The target is Cas2, a CRISPR-associated endonuclease, here from an unclassified Streptomyces.

Target sequence: MDLLLTYDVDTTSAKGARRLRRVAKLCEGYGLRVQKSVFEIVTDEADLLRLLARIDDIIDAERDSIRIYRLPHNGLADVQTLGIAQVQSHRDDLVL

The binder is a nanobody, numbered sequentially along its chain rather than by an antibody scheme.

Starting sequence: QVQLQESGGGLVQAGGSLRLSCAASGTTDGITTMGWYRQAPGKERELVAGIIMGVYKKYADSVKGRFTISRDNAKNTVYLQMNSLKPEDTAVYYCAVGAGWLYKGGRDVDYWGQGTQVTVSS

Modelled complex:
Amino acid sequence: MDLLLTYDVDTTSAKGARRLRRVAKLCEGYGLRVQKSVFEIVTDEADLLRLLARIDDIIDAERDSIRIYRLPHNGLADVQTLGIAQVQSHRDDLVL
Amino acid sequence: QVQLQESGGGLVQAGGSLRLSCAASGTTDGITTMGWYRQAPGKERELVAGIIMGVYKKYADSVKGRFTISRDNAKNTVYLQMNSLKPEDTAVYYCAVGAGWLYKGGRDVDYWGQGTQVTVSS
């Protein structure tokens, strides 16, 4: 199944910066980081369940926000971009 | 546009069971999360149970072991089986749908049902 996962983690504290790094690193094991806080993920139900349970263990329900959109079949193959279309790699956002 | 059709509420004796259902229709392409909130008179709305992406189930501590959430993907319908009902479960139950996580007060819910009354007598 093709998913678009987005998150907004509150990084106004050191604990929040650590949660952001953990969410980003976790998502990198499941999909392609296409924006600072946006991942394109192709997965099955069993791996999706594990991903969601691990996200729930990391996030702060009072401070963070997660949204996950199911795309049509092959929806990730038909993406229009403007500006810089390169996939930004992982490491610079993890320091936040 | 999403329309939610709730059913299954009513009056039941303590220790009894009810099954709530909520069918989503219309433009359902963005709906990945479905669940149930409840609000008793004079209380804040609270999460009862939810299912994220059809796979990850969350329950309020007060209903764990008594309530079971399930989803029929073909029908875009979520069910709440409520067993061993207590007077404290008396509330208006609201279907909630969206693409985000299910939070305590229902923030980030995209669409709400109109609510169905559940009354548990002693």

The site on the target comprises a helix running from Glu45 to Asp56, a loop from Ile59 to Asp64, and a strand from Ser65 to Arg70. The nanobody lays CDR2 against the helix and CDR3 mainly along the loop and strand, while CDR1 touches the strand's end. All structures and binding effects described here are computed, and none has been measured.

The starting nanobody serves as the current lead, and the first design gives it Tyr56Asn and Tyr103His. The prediction is a large loss for binding. Tyr56 in CDR2 covers the target's Leu49, Leu52 and Ala53 and hydrogen-bonds to its Asp56, while Tyr103 in CDR3 bonds to the backbone of target Ile66. With smaller side chains at both positions, no reliable complex emerges, and either mutation could be responsible.

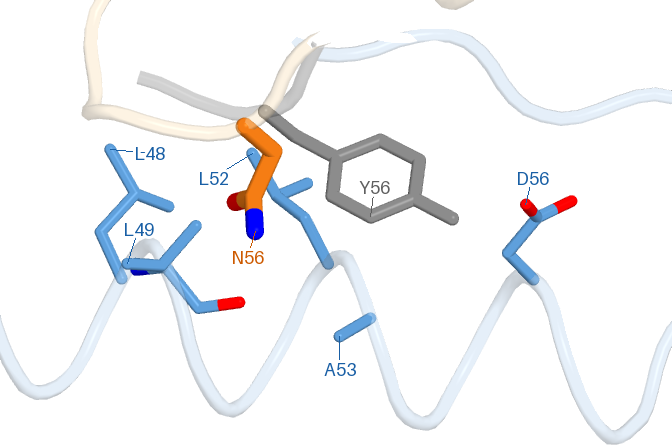
Tyr56Asn near target Leu49, Leu52 and Asp56, overlaid on the earlier pose, with the old side chain gray, the new one orange and target residues blue. Only one of the repeated predictions is pictured each time, with dashes for its possible hydrogen bonds; some don't hold up in repeat predictions, and the text doesn't count them.

Swap in Arg107Tyr and the nanobody is predicted to become a much weaker binder. Arg107 in CDR3 hydrogen-bonds to the backbone of target Asp64, and the mutant has no dependable placement. Tyrosine probably cannot imitate arginine's flexible reach and multiple hydrogen-bond donors.

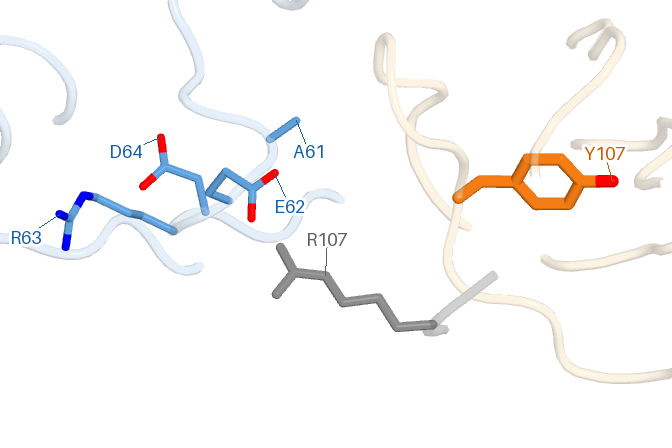
Arg107Tyr overlaid on the earlier pose, beside target residues Ala61 to Asp64.

With Gly100Phe, the nanobody is expected to grip the target worse. This CDR3 glycine makes no steady contact, yet replacing it leaves the binding mode uncertain. The loop may need glycine's small size or backbone freedom.

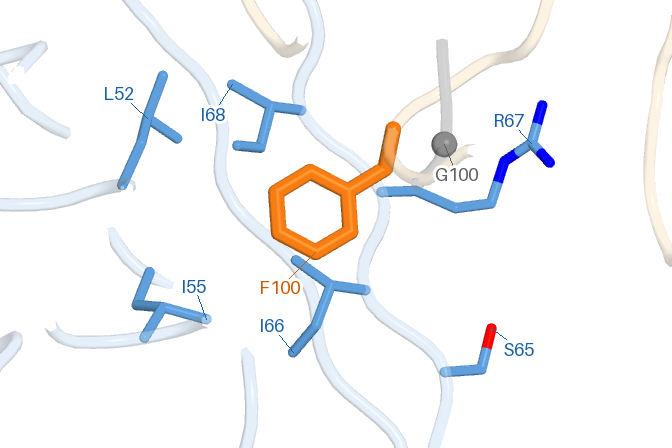
Gly100Phe overlaid on the earlier pose, near target Ile66, Arg67 and Ile68.

The computed outcome for Ala99Pro is a gain. Ala99 in CDR3 only grazes target Ile68, whereas Pro99 rests against target Arg67 and forms a main-chain hydrogen bond with Ile68. Proline's ring plausibly holds the backbone in a shape suited to pairing with the strand. Although the binder's Met53 loses contact with target Arg70, this design becomes the current lead.

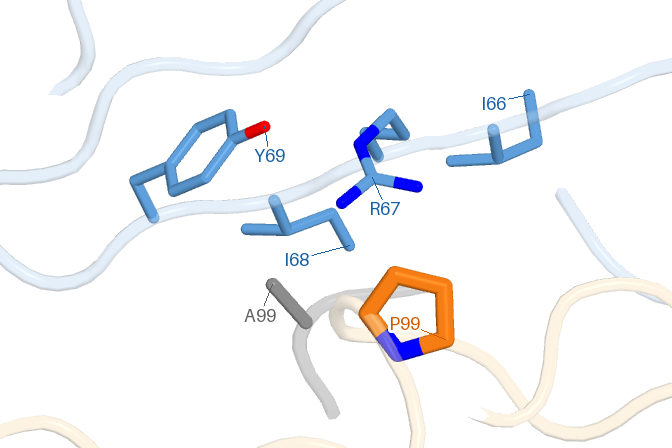
Ala99Pro beside target Arg67, Ile68 and Tyr69.

Val55Asp with Pro99Val is a large predicted loss. Val55 in CDR2 sits against the target's Glu45, Leu48 and Leu49, an unwelcoming place for a negative charge, and removing proline may loosen CDR3. No convincing complex remains to separate these effects.

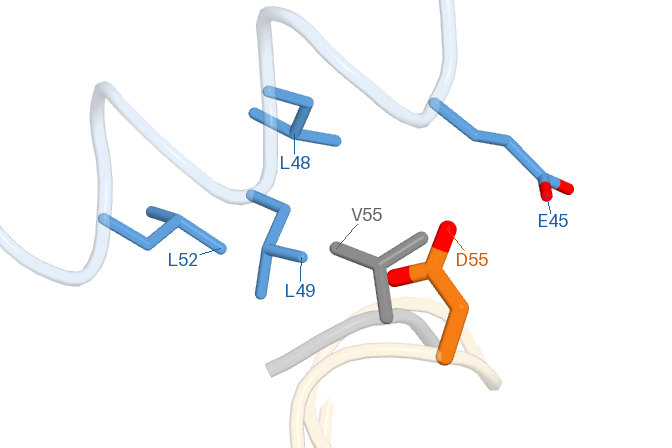
Val55Asp overlaid on the earlier pose, facing target Glu45, Leu48 and Leu49.

Introduce Val55Ile and Asp110Thr, and the modelled binding ends up far weaker. Isoleucine adds just one carbon against the helix, while threonine gives up the charge with which Asp110 in CDR3 forms a salt bridge to target Arg67. The pose becomes unreliable, through crowding, the missing charge or both.

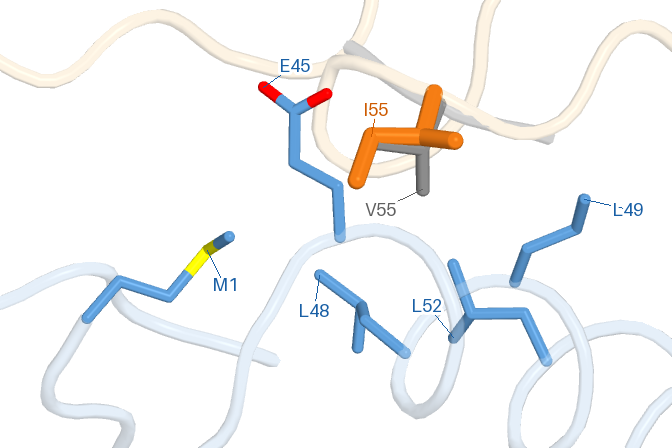
Val55Ile overlaid on the earlier pose, near target Glu45, Leu48 and Leu49.

With Gly100Asp, the predicted grip is much worse. Gly100 only brushes target Ile68 in the current lead, and the mutant finds no settled position. Since both aspartate and phenylalanine do poorly, this spot may have little tolerance for a side chain.

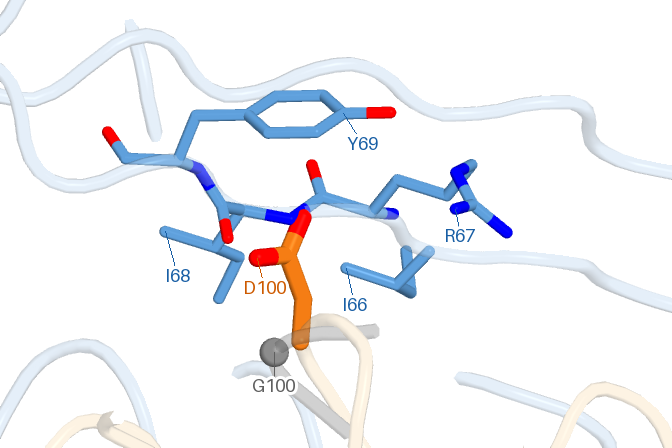
Gly100Asp overlaid on the earlier pose, along target residues Ile66 to Tyr69.

For Met53Ile with Asp108Asn, the calculation gives a large loss against the current lead. Met53 in CDR2 spans the target's Leu52 and Ile68, and Asp108 in CDR3 lightly touches target Ser65. Branched isoleucine may fit less well than flexible methionine, but a charge is also removed, and no trustworthy structure tells the two apart.

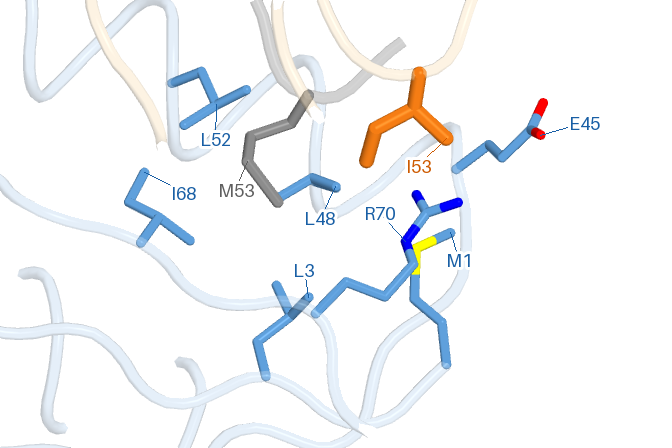
Met53Ile overlaid on the earlier pose, among target Leu48, Leu52 and Ile68.

Lys104Arg amounts to a large loss in predicted binding. Lys104 in CDR3 has no steady partner on the target, and arginine keeps its charge, yet the mutant cannot be placed with confidence. The contacts do not explain this result.

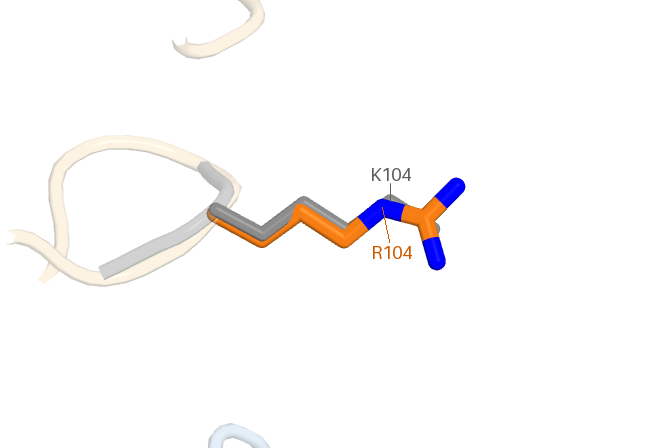
Lys104Arg overlaid on the earlier pose, with no target residue close enough to show.

Substitute Val55Tyr and Pro99Leu, and a far weaker binder is expected. One mutation puts a large ring where valine meets the target's helix, and the other removes the proline beside its strand. The complex is poorly defined, and either could be the cause.

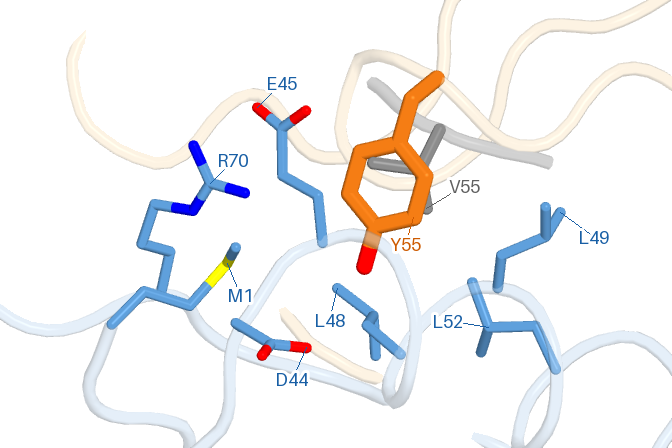
Val55Tyr overlaid on the earlier pose, near target Glu45, Leu48 and Leu49.

With Leu102Phe and Tyr103Gly, the nanobody is predicted to grip far better. Leu102 has no steady contact, while Tyr103 in the lead leans on target Ala61 and bonds to the backbone of target Ile66. Their replacements only skim the target, Phe102 at Ala61 and Gly103 at Ala61 and Glu62.

The new contacts lie elsewhere. The binder's Lys104 now meets target Glu62 and makes a backbone hydrogen bond to it, and Thr32 in CDR1 shifts from target Arg70 to Ile68. The pair may let CDR3 settle more closely against the target's loop, though neither mutation can be credited alone. This design becomes the current lead.

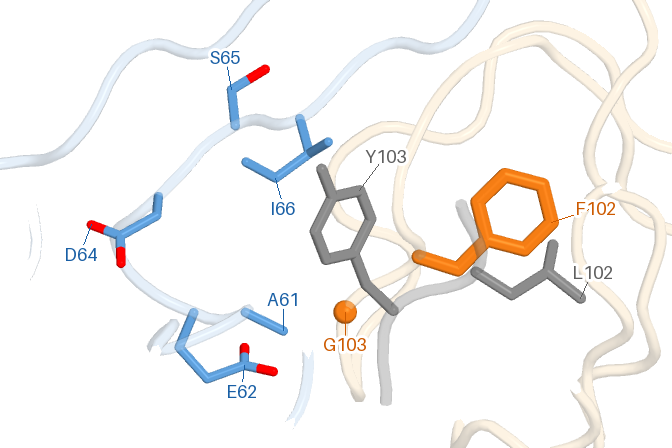
Leu102Phe and Tyr103Gly near target Ala61, Glu62 and Ile66.

The modelled result of Trp101Val with Asp108Gly is a large loss. Trp101 in CDR3 reaches across the target's Leu52, Ile55, Asp56, Ile59 and Ile66. Valine keeps the main-chain bond to Ile66 but touches only that residue and Ile59, leaving the helix uncovered. Gly108 also gives up the hydrogen bond that Asp108 makes to target Ser65, so both mutations may contribute.

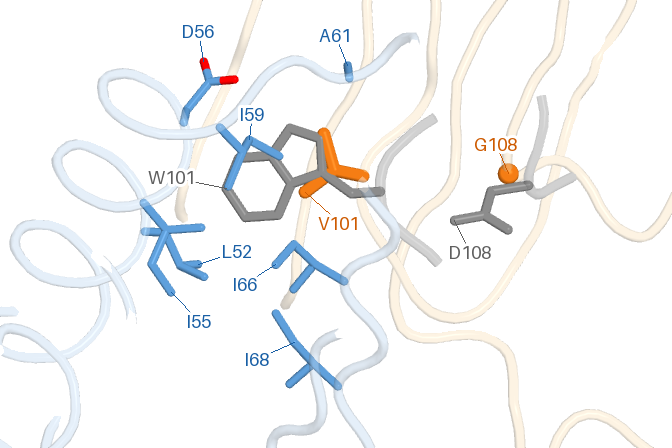
Trp101Val and Asp108Gly, with target Leu52, Ile55, Ile59 and Ile66.

Asp29Gly with Pro99Leu comes out as a large predicted loss. Position 29 in CDR1 makes no steady contact before or after, and Leu99 preserves proline's contacts with target Arg67, Ile68 and Tyr69. Elsewhere, Thr32 leaves target Ile68, Lys58 in CDR2 stops pressing on target Asp56, and Arg107 loses a backbone bond to target Ala61. These scattered losses suggest looser loops, which either mutation could produce.

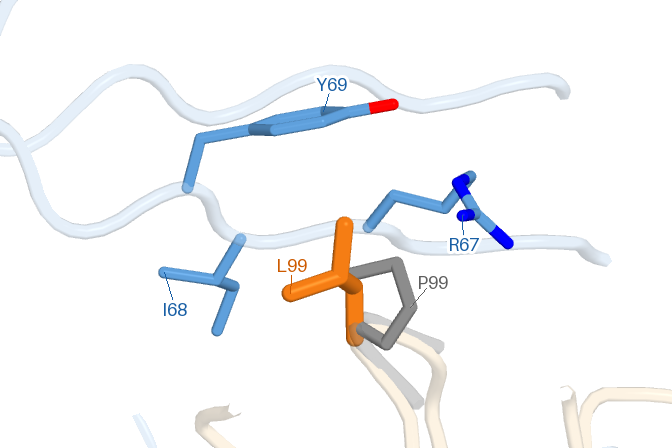
Pro99Leu beside target Arg67, Ile68 and Tyr69.

Swap in Pro99Asp alone and the computed binding is much weaker, with no dependable pose. Aspartate might seem a natural partner for target Arg67, but proline's restrained backbone and nonpolar contact with target Arg67 and Tyr69 appear to matter more.

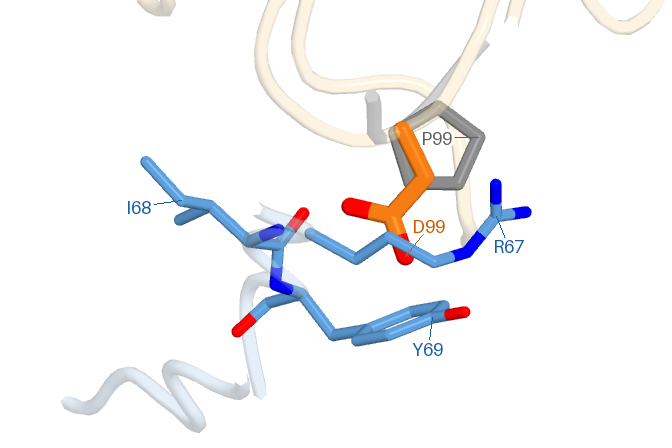
Pro99Asp overlaid on the earlier pose, near target Arg67, Ile68 and Tyr69.

With Tyr56Lys and Arg107His, the expected grip is far worse. Lysine removes the ring lying on the target's helix, and histidine is probably too short to replace Arg107, which in the current lead bonds to the target backbone from Ala61 through Asp64. With both anchors changed, the placement is uncertain.

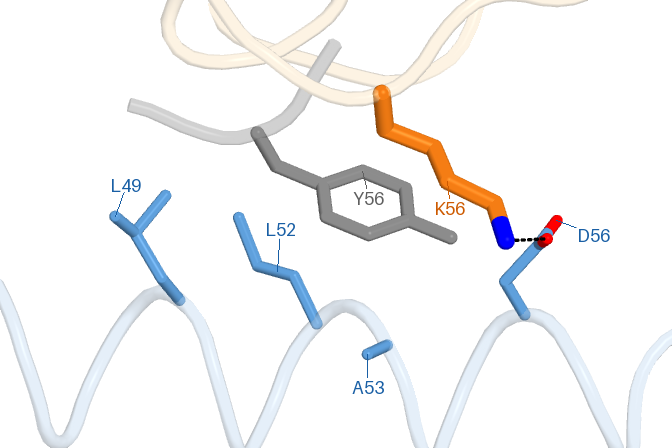
Tyr56Lys facing target Leu49, Leu52, Ala53 and Asp56.

Measured against the current lead in prediction alone, Tyr56Phe with Gly103Tyr is a large loss. Phenylalanine lacks the hydroxyl that bonds to target Asp56, and restoring Tyr103 may undo the closer fit of CDR3. No reliable complex shows which matters more.

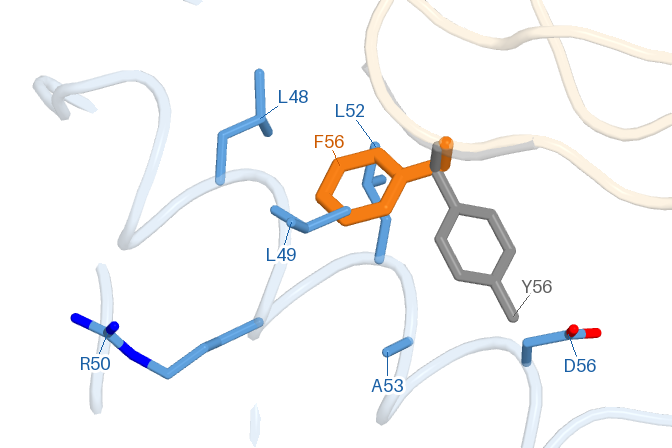
Tyr56Phe overlaid on the earlier pose, near target Leu49, Leu52 and Asp56.

Asp29Glu with Trp101Ile is a large loss for modelled binding. Position 29 again has no steady contact, but Ile101 keeps none of tryptophan's interactions. The nanobody shifts, and Arg107 loses its bonds to the target backbone at Ala61 and Glu62. The missing tryptophan is the likelier cause, although it is not changed alone.

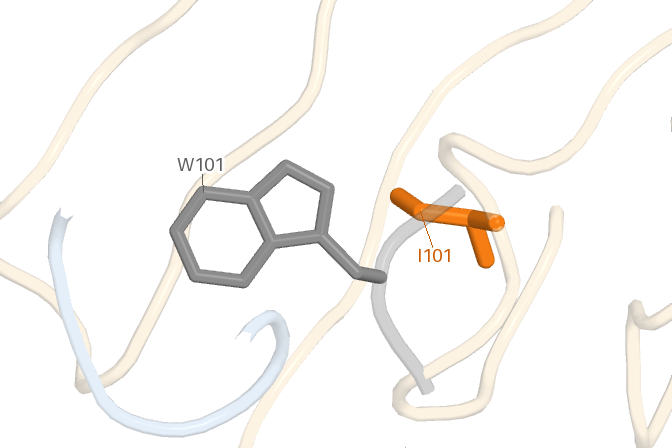
Trp101Ile with the old binder overlaid on the new pose, and no target residue close enough to show.

The best design overall carries Ala99Pro, Leu102Phe and Tyr103Gly. It has a confidently modelled interface and is predicted to bind far better than the starting nanobody.

Final sequence: QVQLQESGGGLVQAGGSLRLSCAASGTTDGITTMGWYRQAPGKERELVAGIIMGVYKKYADSVKGRFTISRDNAKNTVYLQMNSLKPEDTAVYYCAVGPGWFGKGGRDVDYWGQGTQVTVSS

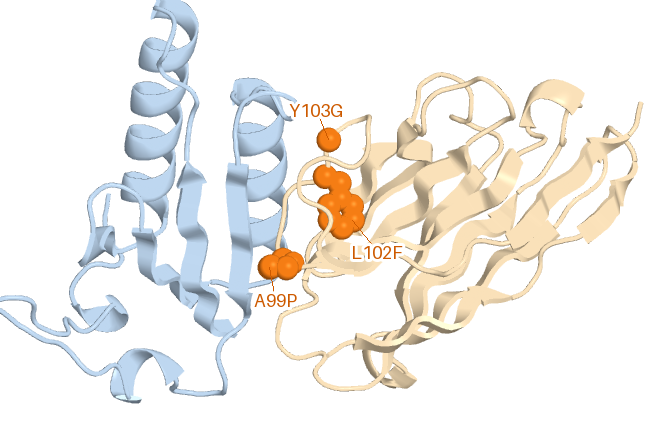
The whole final complex, with the target pale blue, the binder pale orange and the side chains that differ from the start as orange spheres.

The predictions favor a binder that covers the target's hydrophobic surface around Leu48, Leu52, Ile66 and Ile68. Flexible Met53, compact Val55 and the large rings of Tyr56 and Trp101 do this, although these positions were only changed alongside others. At the edges, the binder's Tyr56 hydroxyl and positive Lys58 meet target Asp56, Asp108 bonds to target Ser65, and negative Asp110 pairs with target Arg67.

The predictions also favor a CDR3 shaped to meet the target's backbone: proline at 99, glycine at 100, Phe102 together with Gly103, and a long arginine at 107 reaching into the loop. They argue against shrinking the rings at 56 and 101, replacing Pro99 or Arg107, adding bulk or charge at 100, and assuming that a conservative mutation such as Lys104Arg is harmless.